Client: The target is a cytosolic protein from Staphylococcus, with this sequence: MKNNQLKEFYDVLQLLKQFGYVSYMKNPLDHLELIEQEIHELRDFHLISNQTFIEAKLLINQRRMELK

The starting minibinder is: SPFPDSNLSAIQKALIEFAADQAIRAIIAKDPSQKGRLDELRRKIKRGEISIEGIVAEIESVGEESPAVSDLVDQFLRRAEEIAAQ

Folding the sequences together gives this model.
Amino acid sequence: MKNNQLKEFYDVLQLLKQFGYVSYMKNPLDHLELIEQEIHELRDFHLISNQTFIEAKLLINQRRMELK
Amino acid sequence: SPFPDSNLSAIQKALIEFAADQAIRAIIAKDPSQKGRLDELRRKIKRGEISIEGIVAEIESVGEESPAVSDLVDQFLRRAEEIAAQ
């Protein structure tokens, strides 16, 4: 069993792509909101661990601060 | 049905439930008349009140009732079979 450690924001995008998410939005903050919603969905369906969920949320928040 | 619960691991069930939820959203967007029955199906999935066999049967029934969404139903069925074969 591999640990799915997320180290940077790109890893969050790759995780979502692994599960078939291919969404894109021109507005980067709107895109982040969609990404966050998608991460919550993976957690709700028990497809990612709580650790992976927390790591993703931190990286999303870091990216959000970079865009403000 | 090729999807009896006794043949599926916990991760396979989670993946099929996820695939079903995504298919349900796409079906509702294309044929809103199916929204009522599919919203009820989504609630049952979240509550653990329906088997994988039941989920598959309900989505198959939607495709029989609504030809407009039959491709979306077929896509789900192929994906579910792929997951079950893992």

Consultant: The structures are computer models, and every effect on binding is predicted from them rather than measured.

Client: What happens when the binder takes A14Q and F18Y?

Consultant: The pair is predicted to impair binding. In the binder's first helix, Ala14 grazes target Phe45 and Leu47, while Phe18 nestles among target Tyr21, Leu42, Phe45 and Leu47. Added polar groups may suit that hydrophobic patch poorly, but the variant has no reliable modelled pose, and neither change can be singled out. The starting design remains the baseline.

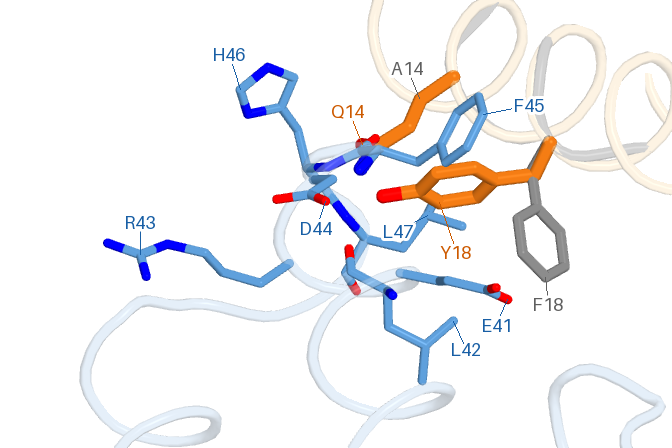
A14Q and F18Y are overlaid on the baseline pose near target Leu42, Phe45 and Leu47, with old side chains gray, new ones orange and target residues blue. In every panel, a dashed line is a polar contact in that particular model; only those that persist from model to model count as bonds in the text.

Client: How about I11T with F18N?

Consultant: This variant is expected to reduce affinity and is set aside. Binder Ile11, also in the first helix, only brushes target Leu47, whereas Phe18 has extensive contacts. Trading that ring for a small amide plausibly costs hydrophobic packing, though the threonine may contribute and the new contacts are uncertain.

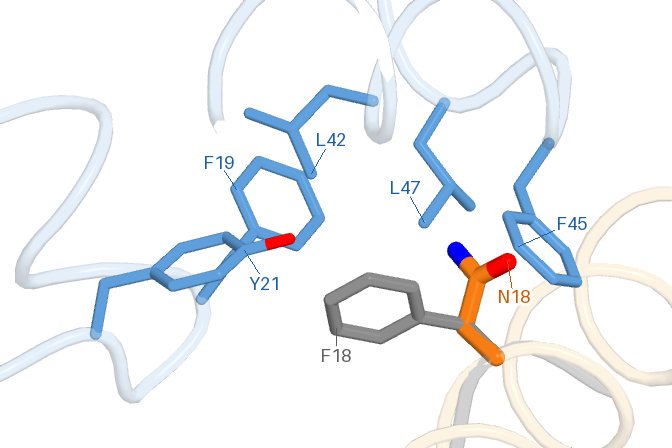
F18N is laid onto the baseline pose among target Phe19, Tyr21, Leu42, Phe45 and Leu47.

Client: And I11V with R25H?

Consultant: Together they are predicted to weaken binding, so the baseline stands. Binder Arg25, further along the first helix, forms a salt bridge with target Glu41. Histidine is shorter and mostly uncharged, so it probably cannot replace that pairing, and valine shortens the reach toward target Leu47. Without a dependable pose, both explanations are tentative.

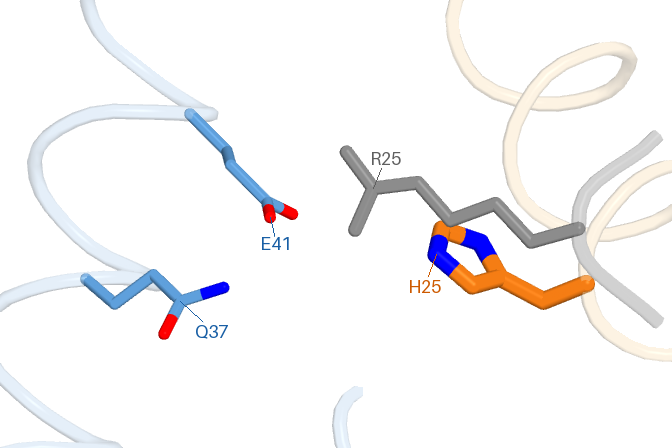
R25H is shown beside target Gln37 and Glu41.

Client: What do E17K and D21V do?

Consultant: They are predicted to improve binding greatly, and both enter the baseline. The binder's Glu17 and Asp21 each lie against target Phe45. Lys17 keeps that contact, and Val21 packs against both Phe45 and Glu41 of the target. Nearby, binder Ala14 settles onto target Leu47, and binder Phe18 exchanges target Tyr21 for Phe19 and Glu41.

A likely reading is that removing negative charges eases repulsion from an acidic target helix, while valine gives the aromatic ring a nonpolar partner. This variant alone cannot divide the credit.

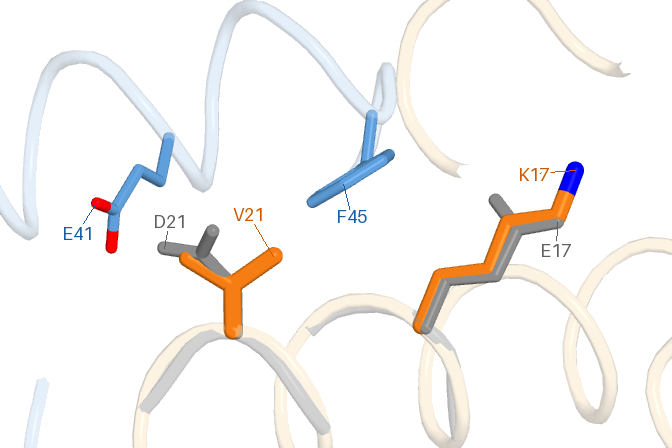
E17K and D21V appear with target Glu41 and Phe45, with the old binder laid onto the new pose.

Client: From there, what about V21A and D39E?

Consultant: That combination is predicted to be deleterious and is not kept. Binder Ala21 scarcely reaches target Glu41 and Phe45, where valine fits closely. Position 39, in the binder's second helix, has no lasting target contact with either side chain. Lost packing therefore seems the likelier cause, despite new salt bridges from binder Arg25 to target Glu38 and binder Lys46 to target Asp44.

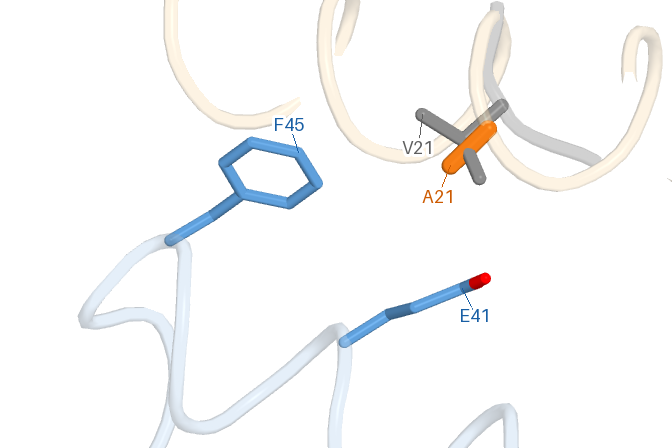
V21A is shown with target Glu41 and Phe45.

Client: What does R79F do alone?

Consultant: It is expected to reduce affinity, so Arg79 stays. From the binder's fourth helix, the arginine skims target Phe19 and the loop residue Gly20. Phenylalanine rests more firmly against that glycine, so the contacts do not explain the decline.

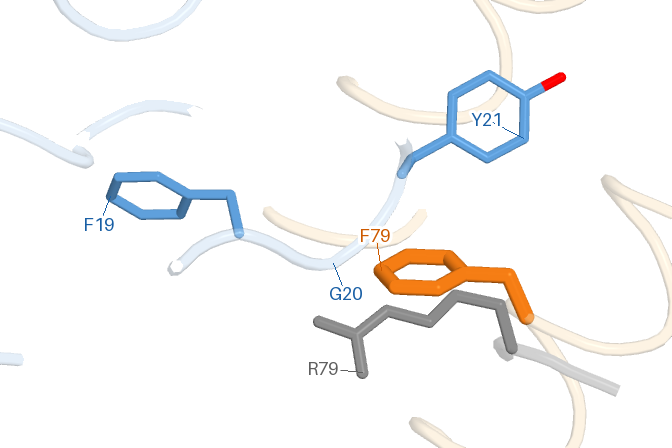
R79F appears near target Phe19, Gly20 and Tyr21.

Client: How does F18Y fare with K46M?

Consultant: The pair is predicted to weaken binding sharply, and the baseline holds. Binder Phe18 is surrounded by target Phe19, Glu41, Leu42, Phe45 and Leu47, while Lys46, in the binder's second helix, lightly touches target Asp44 and Phe45. The more enclosed position is the natural suspect, but the variant cannot be placed reliably and the changes are not separated here.

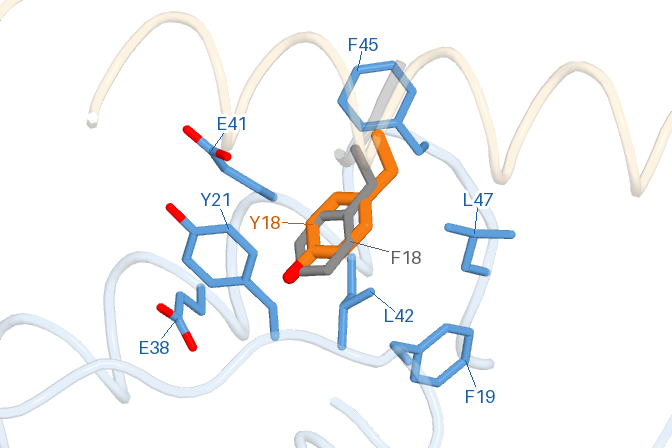
F18Y is drawn with target residues including Phe19, Glu41, Leu42, Phe45 and Leu47.

Client: And K17F with F18W?

Consultant: These are predicted to be strongly deleterious, and neither is retained. Tryptophan may be too large for the space binder Phe18 occupies, and replacing Lys17 puts a rigid, uncharged ring beside target Phe45. With no trustworthy pose, crowding is only a possibility.

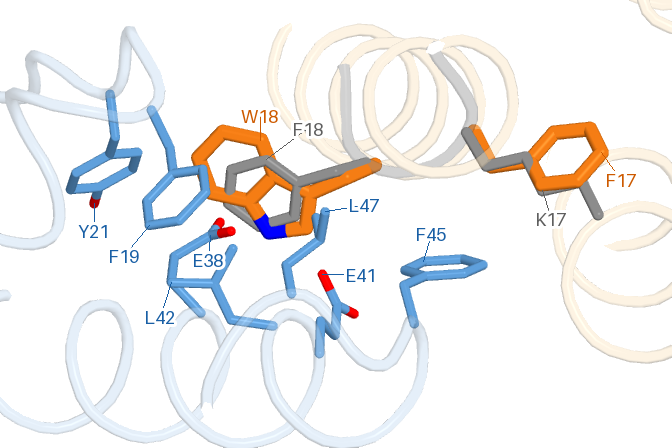
K17F and F18W are shown with target residues including Phe19, Leu42, Phe45 and Leu47.

Client: What is the prediction for A14L and K17V?

Consultant: They are expected to reduce affinity substantially, leaving the baseline unchanged. Binder Ala14 already sits against target Leu47, so leucine may lack room. Valine at 17 loses lysine's charge and its long reach along target Phe45, and it favors helices less. Either change could matter, and the bound arrangement is unresolved.

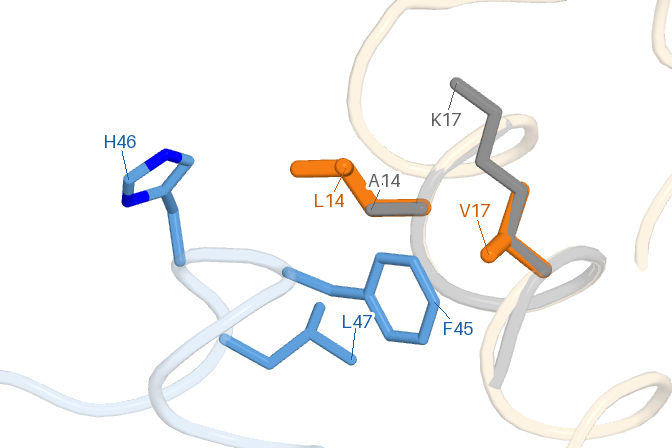
A14L and K17V are superimposed on the baseline pose beside target Phe45, His46 and Leu47.

Client: What about F18Y by itself?

Consultant: It is predicted to impair binding severely, so Phe18 stays. The tyrosine still contacts target Glu41, Leu42, Phe45 and Leu47, but leaves Phe19 and hydrogen-bonds to Glu38. Binder Gln22 switches its hydrogen bond from target Glu41 to Glu38 and loses target Tyr21, while binder Val21 loses its packing against target Glu41. Salt bridges form from binder Arg25 and Lys46 to target Glu38 and Glu41, respectively.

The added hydroxyl seems to find a polar partner at the expense of the surrounding fit. That agrees with the earlier tyrosine variants, and shows that new hydrogen bonds need not make a better design.

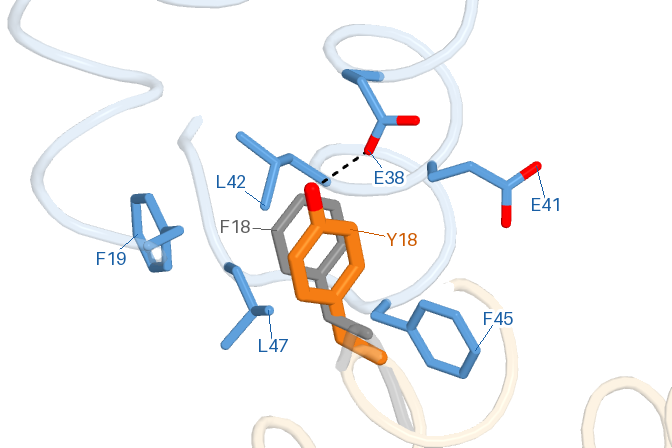
F18Y appears among target Phe19, Glu38, Glu41, Leu42, Phe45 and Leu47.

Client: What follows from I11Y and R47A?

Consultant: This variant is expected to enhance affinity and becomes the baseline. Binder Tyr11 lies against Leu47 in a target loop, which isoleucine hardly reaches. The binder's own position 47, in its second helix, makes no persistent target contact before or after. Better coverage of the leucine is the plausible explanation, although the tyrosine is not tested alone.

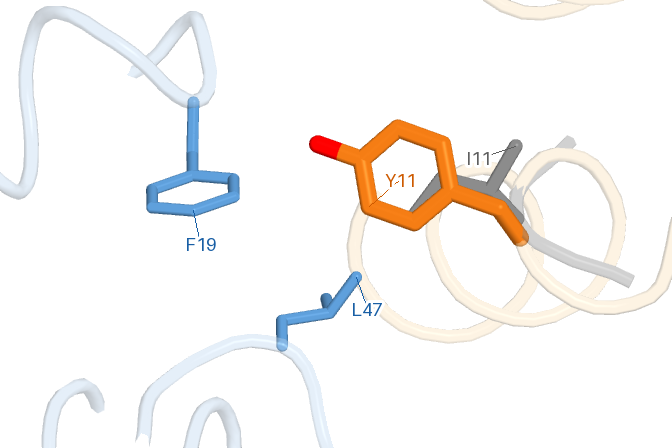
I11Y is shown with target Phe19 and Leu47.

Client: How does K17A compare?

Consultant: It is predicted to weaken binding, so Lys17 is kept. Alanine still packs against target Phe45, and binder Lys46 gains a salt bridge to target Glu41, so the contacts offer no clear cause. Lysine's longer chain, or its positive charge near an acidic surface, may supply something alanine lacks.

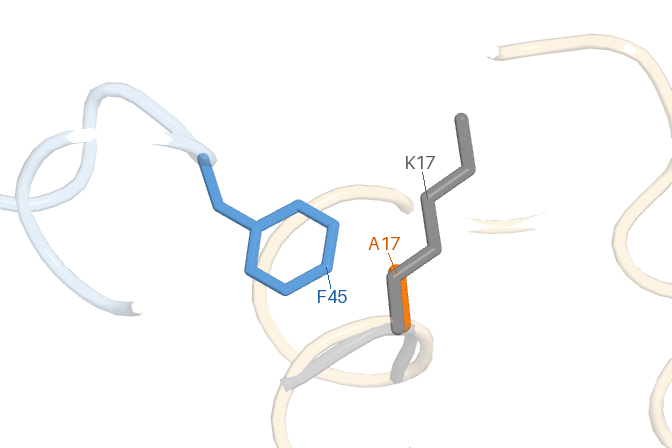
K17A is drawn beside target Phe45.

Client: And R25F together with K46R?

Consultant: The predicted effect is strongly deleterious, and both are dropped. Binder Arg25 leans on target Leu34 while pairing with Glu41. Phenylalanine spreads over target Leu34, Gln37, Glu38 and Glu41 but cannot form a salt bridge, and binder Gln22 loses its hydrogen bond to that same Glu41. Binder Arg46 bridges to target Glu41 and Asp44, yet the variant still falls behind. Covering acidic groups with a nonpolar ring may be costly, though Arg46 could share the blame.

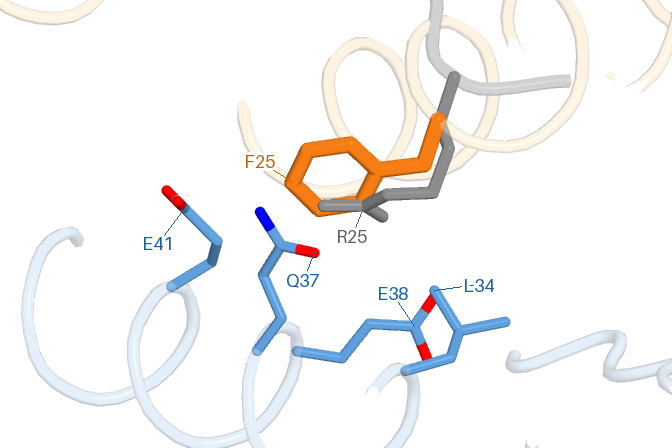
R25F appears with target Leu34, Gln37, Glu38 and Glu41.

Client: What does K46F do?

Consultant: This change is predicted to strengthen binding and joins the baseline. Binder Lys46 makes only glancing contact with target Glu41 and Phe45, whereas phenylalanine packs against target Asp44 and Phe45. The ring probably helps by extending the nonpolar cover around target Phe45 from the binder's second helix. Methionine and arginine appear here only alongside other changes, so their own effects are unknown.

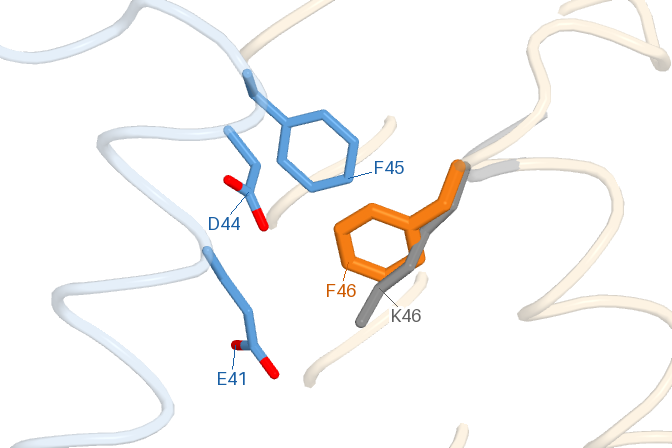
K46F is shown near target Glu41, Asp44 and Phe45.

Client: What about V21A with R79G?

Consultant: They are predicted to impair binding and are not carried forward. Binder Ala21 gives up valine's packing against target Glu41 and Phe45, keeping just a faint touch on the glutamate. In this baseline, binder Arg79 hydrogen-bonds to the backbone of target Phe19, while glycine makes no stable contact and may loosen its helix. These losses apparently outweigh new contacts from binder Arg25 to target Gln37 and Glu38, and from binder Phe46 to target Glu41.

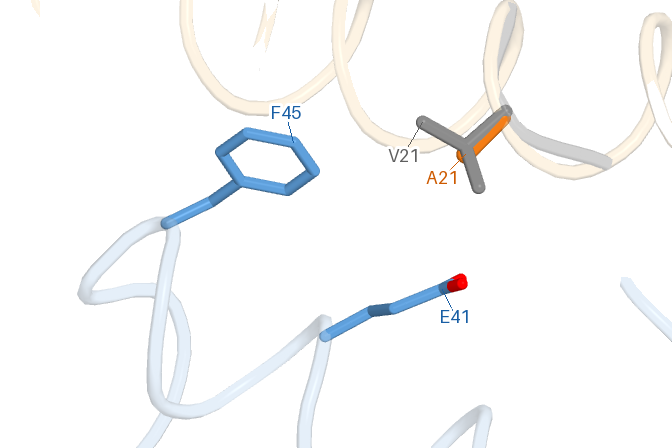
V21A is drawn next to target Glu41 and Phe45.

Client: How do L15F and K17M fare?

Consultant: They are expected to reduce affinity markedly, so the baseline stays. Leu15, in the binder's first helix, fits against target Phe19 and Leu47, where a larger ring may be awkward. Methionine roughly preserves the length of binder Lys17 beside target Phe45 but removes its charge. No convincing pose emerges to distinguish those possibilities.

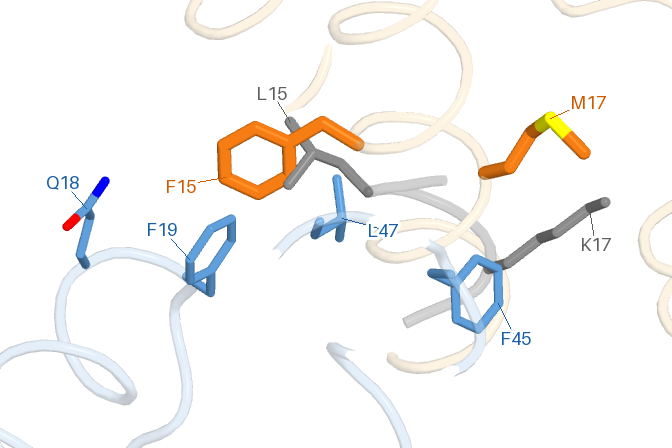
L15F and K17M appear with target Gln18, Phe19, Phe45 and Leu47.

Client: Which design comes out best overall?

Consultant: The one carrying I11Y, E17K, D21V, K46F and R47A. Its interface is modelled with confidence, and the changes together are predicted to improve binding greatly over the start.

Its sequence is: SPFPDSNLSAYQKALIKFAAVQAIRAIIAKDPSQKGRLDELRRKIFAGEISIEGIVAEIESVGEESPAVSDLVDQFLRRAEEIAAQ

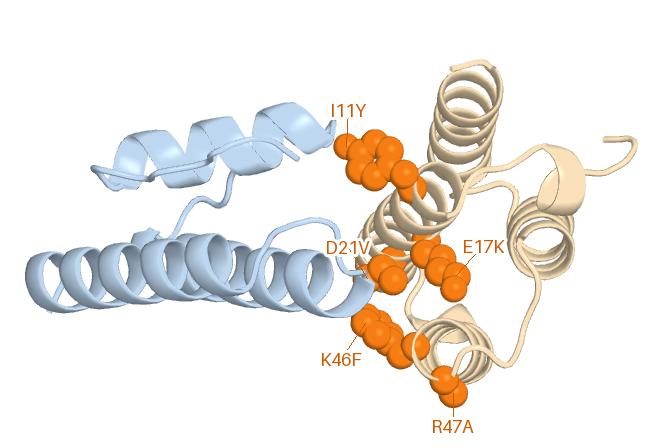
The whole final complex is shown with the target pale blue, the binder pale orange and side chains that differ from the start as orange spheres.

Client: So what does this target want from a binder?

Consultant: The predictions favor a helix that closely covers the target's hydrophobic Phe19, Leu42, Phe45 and Leu47. On the binder, that means phenylalanine at 18, flanked by small Ala14, aliphatic Leu15 and Val21, and long, positive Lys17. Aromatic rings suit the edges, at 46 and probably at 11.

They also favor keeping polar partners for target Glu41, which in the final model takes a hydrogen bond from binder Gln22 and salt bridges from binder Arg25 and Arg42. Binder Arg79 adds a hydrogen bond to the target's backbone.

In the binder, the clearest things to avoid are a hydroxyl on the ring at 18, alanine at 17 and phenylalanine at 79. Paired changes also argue, less directly, against acidic residues at 17 and 21, shrinking Val21, adding bulk at 14, 15 or 18, and removing the charge at 25.